User: The target is the valyl-tRNA synthetase modifier from Straboviridae.

Target sequence: MKYLIALLFVPMISIGTPMEDAINAAKYFCKEDKECIDILAIELDSSYYEGTKDSKNKNKYAALKKKETSLEDLCEKAPDSGICETYKLALMERYIAGITR

Starting nanobody, numbered sequentially along the chain: QVQLQESGGGSVQAGGSLKLSCAASGRTSNIRAMGWFRQAPGQDREFVATILWNGYIKYADSVKGRFTISRDNAKNTGYLQMNSLKPEDTAVYYCAASNFPLYWKAEYVWYWGQGTQVTVSS

Co-folded model of the target and the binder:
Amino acid sequence: MKYLIALLFVPMISIGTPMEDAINAAKYFCKEDKECIDILAIELDSSYYEGTKDSKNKNKYAALKKKETSLEDLCEKAPDSGICETYKLALMERYIAGITR
Amino acid sequence: QVQLQESGGGSVQAGGSLKLSCAASGRTSNIRAMGWFRQAPGQDREFVATILWNGYIKYADSVKGRFTISRDNAKNTGYLQMNSLKPEDTAVYYCAASNFPLYWKAEYVWYWGQGTQVTVSS
Repeated sequence: MKYLIALLFVPMISIGTPMEDAINAAKYFCKEDKECIDILAIELDSSYYEGTKDSKNKNKYAALKKKETSLEDLCEKAPDSGICETYKLALMERYIAGITR
Repeated sequence: QVQLQESGGGSVQAGGSLKLSCAASGRTSNIRAMGWFRQAPGQDREFVATILWNGYIKYADSVKGRFTISRDNAKNTGYLQMNSLKPEDTAVYYCAASNFPLYWKAEYVWYWGQGTQVTVSS
């Protein structure tokens, strides 16, 4: 998968609750901007939660593929494609963490 | 591609009200933020208000308590209710949208509408 290398750009080690992991990932993008952190952490944690709901799916491979496809156009027309692609990979990493729980 | 179309601009006396609409069409499923910026002559575009996919709302300090942003997801349409209008609210109002939830700077806007004039006379 083309996202395997990019998982190395986002903290992959779980050191707390799922929300704490989402906050830590958001800090990569937001630094010390608390409002930014709060906003991004909500979407990142929602991706994890979506993954946990899909962990009960008998066809996890299809669920994973569906999530990947849902994000494929996320960064089209992004003013900063590098930051957006890194965020897309963070969303995908959080989803994977959820579905593999 | 997303296309944004504003409507509802016009002229009012100070103290009046207007309601702006922004209809989004195209690939709208990835939109994380919809909102409004405005530009007075000789000024940079200034943030006015945004509403995120999860319902989070932020206003510029200059419009808090007077403006209300809302969204109808079924119609892919955002709204800006502008009350207690002042002459300093005179500007071209631009609908803005982004697939990224960082909304408060113009450089993070993916899609712009063409703008609608709002004129508030004393």

Expert: All structures and binding effects here are computed rather than measured, so they may be mistaken.

User: The first step puts tryptophan in place of the nanobody's Leu102 and phenylalanine in place of Trp110, both in CDR3. What happens?

Expert: The pair is predicted to improve binding and becomes the baseline. Trp102 lies against the target's Cys36 and Leu40, as leucine does. Phe110 gives up a hydrogen bond to the backbone of target Glu76 but still covers Lys77, Ala78, Pro79 and Cys84. The rings may fit these largely nonpolar patches better, though neither can take sole credit.

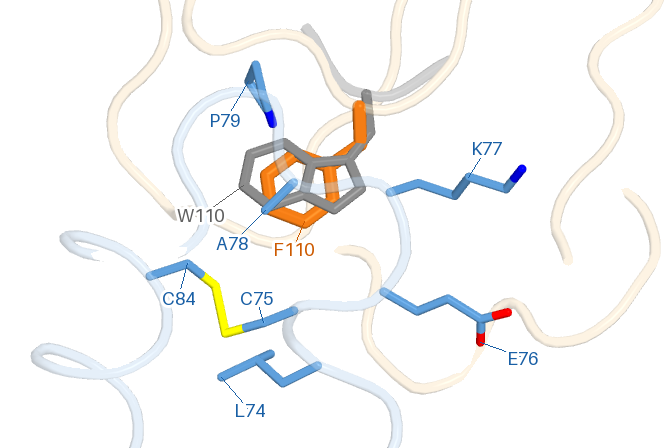
Phenylalanine in place of Trp110 beside target Lys77, Ala78, Pro79 and Cys84, with the old side chain gray, the new one orange and target residues blue. Only one of the repeated predictions is pictured each time, with dashes for its possible hydrogen bonds; the text goes by what most predictions agree on, which may be fewer bonds.

User: What about alanine in place of Pro101 and histidine in place of Phe110?

Expert: Predicted affinity falls sharply, and no reliable binding arrangement emerges. In the baseline, Pro101 rests against the target's Leu40 and Tyr87. Alanine would free the loop's backbone, while histidine would bring polarity to the target's Pro79 patch. Either could be responsible.

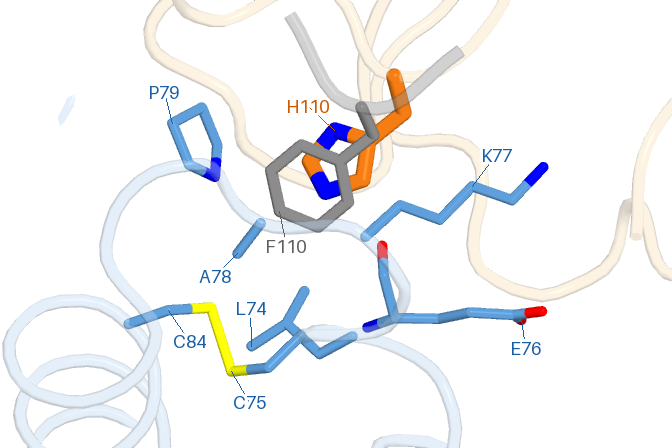
Histidine in place of Phe110, near target Lys77, Ala78, Pro79 and Cys84.

User: And isoleucine in place of Pro101, with tyrosine in place of Phe110?

Expert: This ranks lower. Ile101 keeps the target's Leu40 but trades Tyr87 for Ile39. Tyr110 hydrogen-bonds to the backbone of target Leu74 and loses Cys84. The new bond apparently does not make up for the altered packing.

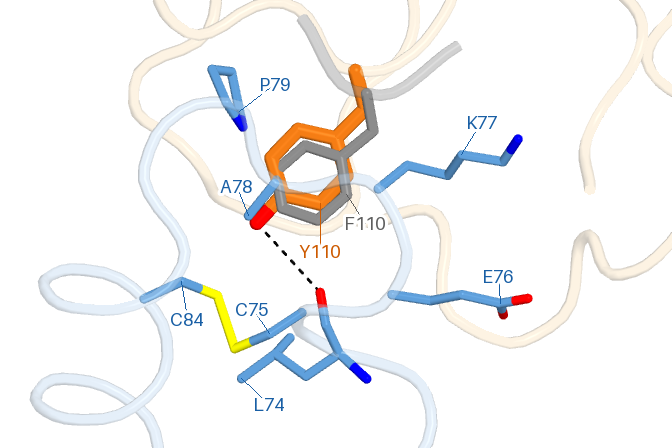
Tyrosine in place of Phe110, with target Leu74, Lys77, Pro79 and Cys84.

User: How does leucine in place of both Phe100 and Tyr111 fare?

Expert: The modelled interface deteriorates. Leu100 meets the target's Cys84 instead of Tyr87, and Leu111 lacks tyrosine's steady contact with target Lys77. Neighboring contacts shift too, with Phe110 losing the target's Ala78. Flat rings may fill these CDR3 sites better than branched chains.

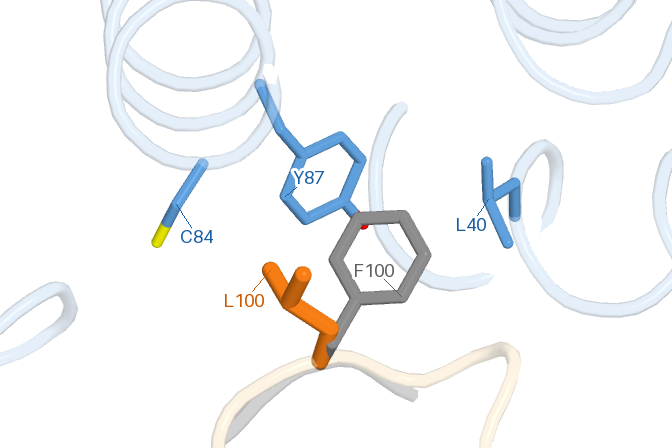
Leucine in place of Phe100, near target Leu40, Cys84 and Tyr87.

User: Next comes threonine in place of Ile31 in CDR1, with proline in place of Trp102.

Expert: Predicted affinity is essentially unchanged, and the baseline stays. Neither residue at 31 holds a steady target contact. Pro102 gives up tryptophan's packing against the target's Cys36 and Leu40, but the nanobody's Trp104 picks up Cys36 and its Phe100 reaches target Phe29. Those gains may compensate, suggesting that Trp102 is not indispensable.

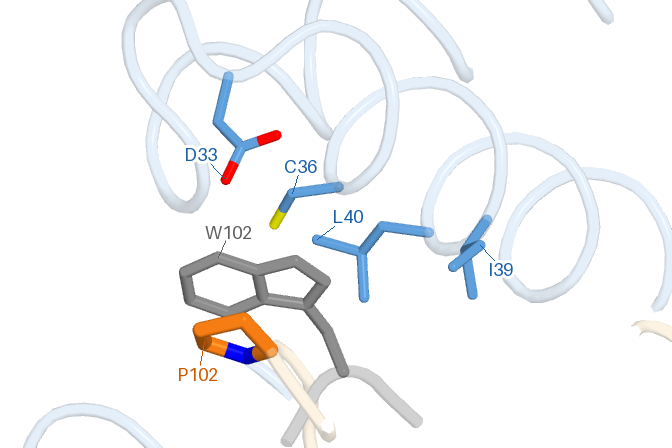
Proline in place of Trp102, near target Cys36, Ile39 and Leu40.

User: In CDR2, what does arginine in place of both Trp53 and Tyr56 do?

Expert: The variant is predicted to bind more tightly and becomes the baseline. Arg56 exchanges tyrosine's hydrogen bond and packing with target Glu35 for a salt bridge to Asp38, while staying against Ile39. Arg53 loses tryptophan's contact with target Glu43 and has no steady partner in this model. Positive charge plausibly suits this acidic helix, though the individual contributions are unresolved.

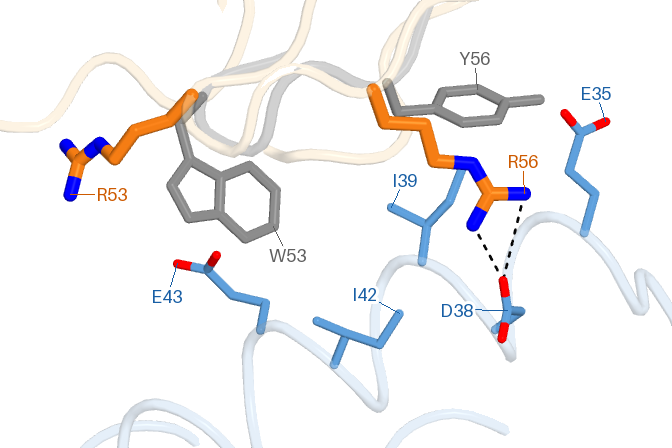
Arginine in place of Trp53 and Tyr56, beside target Glu35, Asp38, Ile39 and Glu43.

User: What about threonine in place of Asn54 in CDR2 and lysine in place of Ala106 in CDR3?

Expert: Predicted affinity rises, and both substitutions are carried forward. The contacts at these positions do not explain why: residue 54 only grazes the target's Ile42 before and after, and residue 106 has no steady partner in either form. Elsewhere in this new baseline, Arg53 forms a salt bridge with target Glu43.

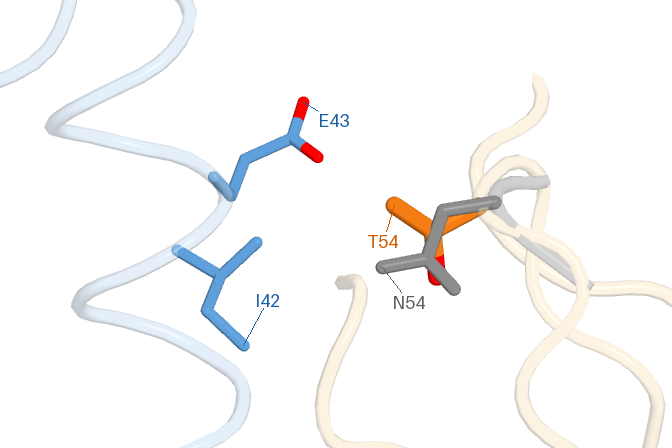
Threonine in place of Asn54, near target Ile42 and Glu43.

User: Then tyrosine in place of Asn99 and isoleucine in place of Val109, both in CDR3?

Expert: These are predicted to impair binding severely, leaving the nanobody's placement uncertain. Asn99 normally sits against the target's Leu74 and hydrogen-bonds to its backbone, a close fit that a bulky ring might disrupt. Val109 only brushes target Pro79, which makes position 99 the likelier cause, without proving it.

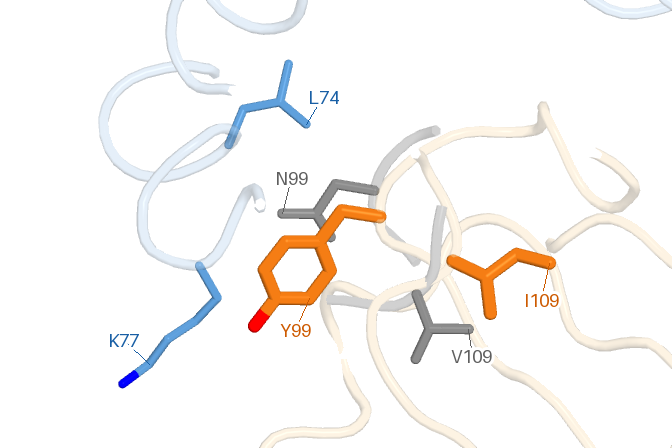
Tyrosine in place of Asn99 and isoleucine in place of Val109, with target Leu74 and Lys77.

User: Suppose we have tyrosine in place of Lys58 in CDR2 and serine in place of Pro101.

Expert: That ranks far lower. Tyr58 hydrogen-bonds to the target's Glu35 and touches Ile39, but lysine's salt bridge to Glu35 is gone. Ser101 only skims target Leu40, Glu43 and Tyr87, where proline sits snugly, and Arg53 loses its bridge to Glu43. Both charge pairing and central packing appear to suffer.

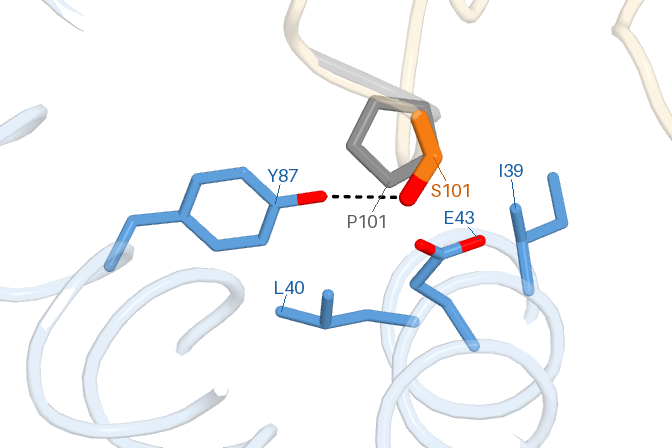
Serine in place of Pro101, among target Ile39, Leu40, Glu43 and Tyr87.

User: How about lysine in place of Arg53 and leucine in place of Phe110?

Expert: The design is predicted to bind much more weakly, and the model cannot place it with confidence. Lysine keeps the charge but may not reproduce arginine's geometry with target Glu43. Leucine stays hydrophobic but lacks the flat face that spans the target's Lys77, Ala78, Pro79 and Cys84.

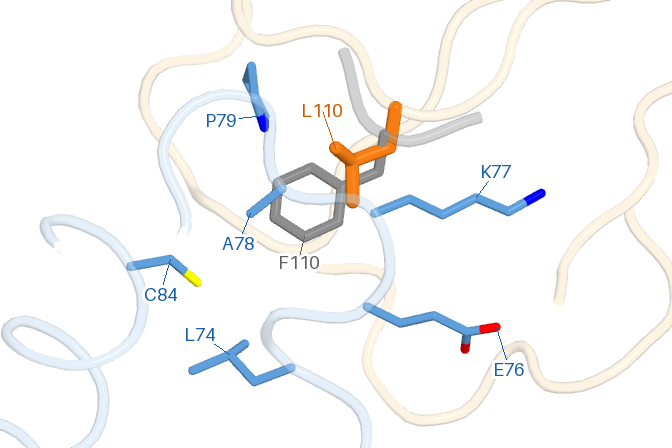
Leucine in place of Phe110, near target Lys77, Ala78, Pro79 and Cys84.

User: What follows from phenylalanine in place of Trp104 and histidine in place of Phe110?

Expert: The modelled interface deteriorates markedly. Phe104 loses tryptophan's contact with the target's Cys36, and His110 retains Ala78 and Pro79 but lets go of Lys77 and Cys84. Both rings are smaller than those they replace and seem to cover too little, even though Trp102 gains contact with target Ile39.

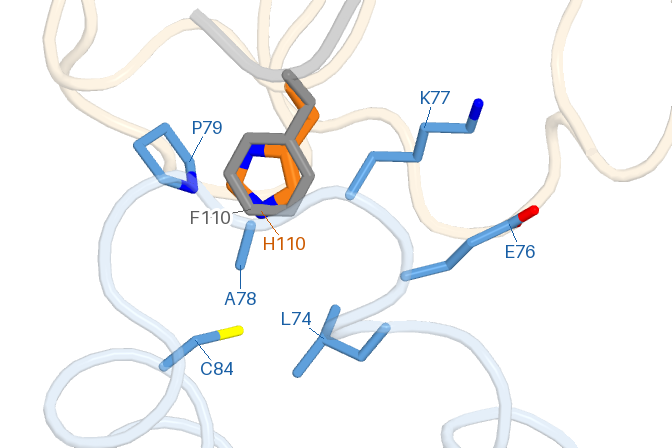
Histidine in place of Phe110, with target Lys77, Ala78, Pro79 and Cys84.

User: On the current baseline, what do isoleucine in place of Pro101 and tyrosine in place of Phe110 give?

Expert: Predicted affinity drops steeply, a larger loss than the same pair causes on the earlier baseline. No dependable structure shows what becomes of proline's contacts with target Leu40, Glu43 and Tyr87, or phenylalanine's with Cys84. The surrounding sequence may influence how much a substitution costs.

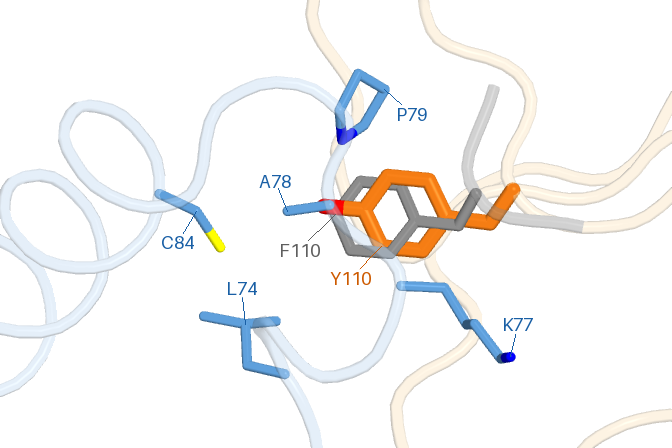
Tyrosine in place of Phe110, near target Lys77, Ala78, Pro79 and Cys84.

User: And tyrosine in place of Lys58, with aspartate in place of Tyr111?

Expert: This variant ranks far lower, with no trustworthy arrangement on the target. It removes the charge that pairs with target Glu35 and the ring that lies against Lys77. Aspartate could in principle pair with that lysine, but the target's nearby Glu76 and Asp80 may make an acid unwelcome.

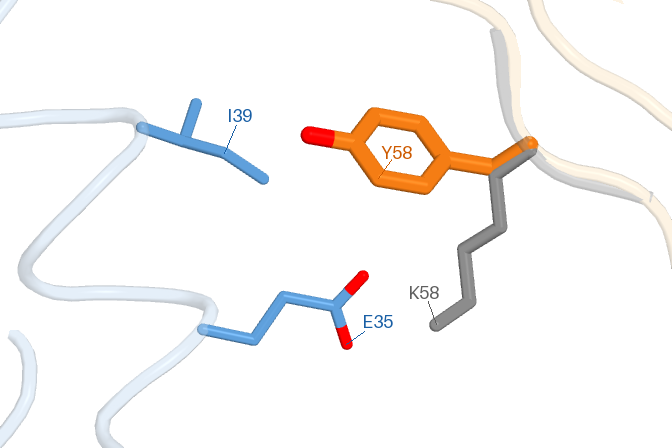
Tyrosine in place of Lys58, laid onto the earlier design's pose beside target Glu35 and Ile39.

User: What about leucine in place of Trp102 and tyrosine in place of Phe110?

Expert: Together they are predicted to impair binding greatly. Leu102 keeps the target's Cys36 and Leu40 but exchanges Tyr87 for Ile39. Tyr110 again misses target Cys84, and Phe100 loses it too. Since the starting design has Leu102, and even proline there costs little in an earlier step, the added hydroxyl at 110 is the stronger suspect.

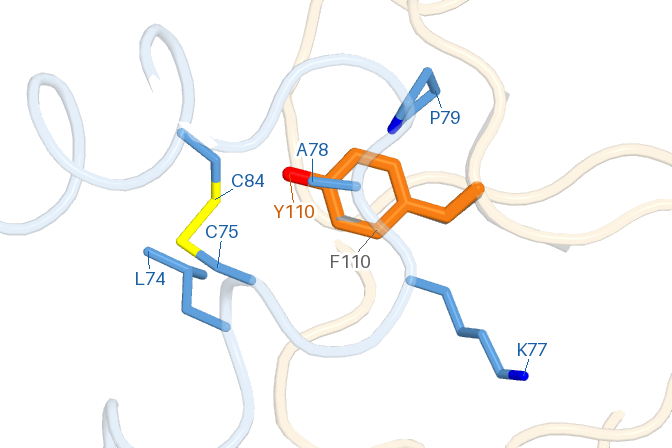
Tyrosine in place of Phe110, beside target Lys77, Ala78, Pro79 and Cys84.

User: How do leucine in place of Phe100 and glutamine in place of Pro101 fare?

Expert: Predicted affinity falls a long way, and the binding geometry is unresolved. The original pair covers the target's Leu40, Glu43, Cys84 and Tyr87. Removing an aromatic ring while exchanging rigid proline for a flexible, polar residue probably unsettles this mostly hydrophobic center.

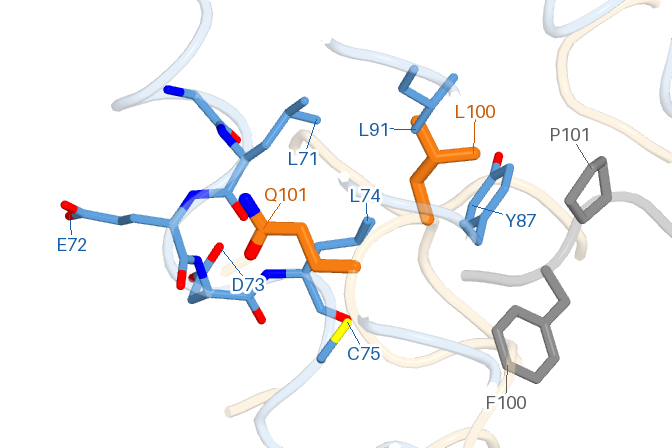
Glutamine in place of Pro101 and leucine in place of Phe100, laid onto the earlier design's pose with target Leu71, Leu74, Tyr87 and Leu91.

User: What if we put tyrosine in place of Arg56 and tryptophan in place of Phe110?

Expert: Restoring these starting residues is predicted to impair binding substantially. Tyr56 regains its hydrogen bond to target Glu35 but forfeits the salt bridge to Asp38. Trp110 adds target Leu74 to phenylalanine's contacts, yet Phe100 loses Cys84 and Trp102 loses Tyr87. The larger ring may displace its neighbors, although the lost charge could matter as much.

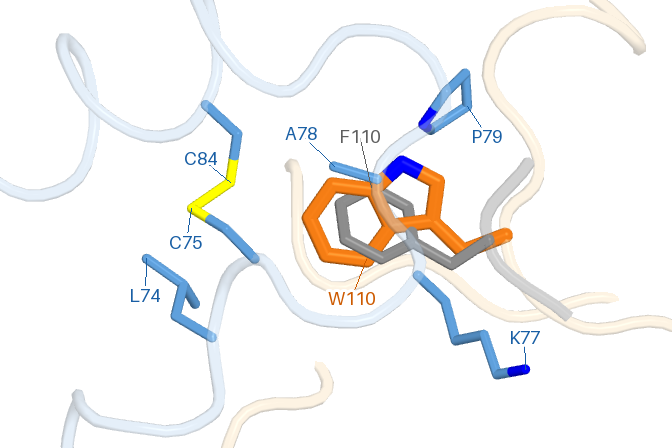
Tryptophan in place of Phe110, with target Leu74, Lys77, Pro79 and Cys84.

User: And tyrosine in place of Arg53, with leucine in place of Tyr108 in CDR3?

Expert: The variant is predicted to bind more weakly. Tyr53 touches and hydrogen-bonds to the target's Glu43 where arginine makes a salt bridge, and the nanobody's Asn30 loses its hydrogen bond to the backbone of target Ser70. Residue 108 only brushes target Pro79 either way, so the lost polar interactions are the likelier explanation.

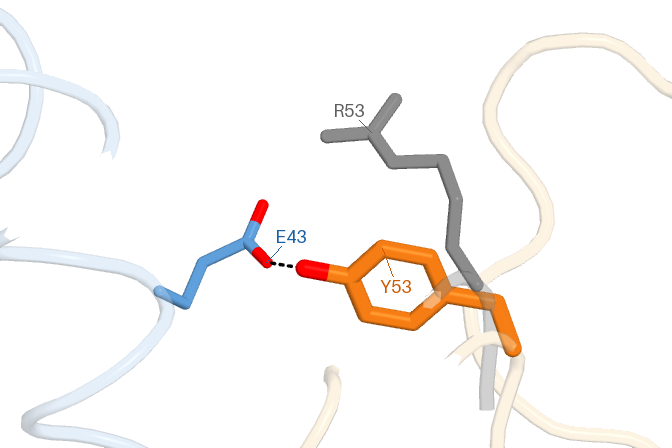
Tyrosine in place of Arg53, beside target Glu43.

User: Which design comes out best overall?

Expert: The baseline set in the seventh step, which carries Arg53, Thr54, Arg56, Trp102, Lys106 and Phe110. It ranks far higher than the start, and its interface is predicted with confidence.

Its sequence is: QVQLQESGGGSVQAGGSLKLSCAASGRTSNIRAMGWFRQAPGQDREFVATILRTGRIKYADSVKGRFTISRDNAKNTGYLQMNSLKPEDTAVYYCAASNFPWYWKKEYVFYWGQGTQVTVSS

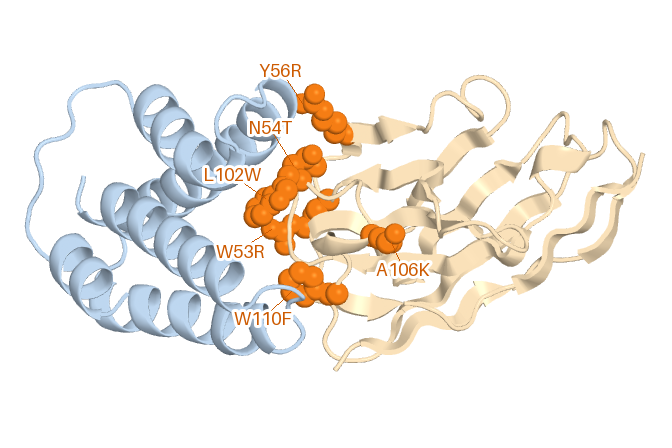
The final complex, with the target pale blue, the nanobody pale orange and the side chains that differ from the start as orange spheres.

User: So what does this target want from a binder?

Expert: The predictions favor a hydrophobic CDR3 bordered by positive charge, with the caution that every step changes two residues together. At the center, they favor the nanobody's aromatic Phe100 and rigid Pro101 against the target's Leu40, Cys84 and Tyr87. Trp102 and Trp104 cover target Cys36, though position 102 appears more forgiving. On the target's loop from Lys77 to Pro79, they favor phenylalanine at 110, which also reaches Cys84, with Tyr111 alongside Lys77. Compact, polar Asn99 suits the backbone of target Leu74.

Around this core, the nanobody's Arg32 and Arg53 pair with target Glu43, Arg56 with Asp38, Lys58 with Glu35, and Arg27 with Asp73. Thr54 and Lys106 are favored as a pair, for reasons their contacts leave unclear.

The predictions argue against replacing Pro101, trading the CDR2 charges for tyrosine, putting bulk at 99, or shrinking the rings at 100, 104 and 111. At 110, avoid polar, non-aromatic or larger side chains, since every variant that departs from phenylalanine there ranks lower.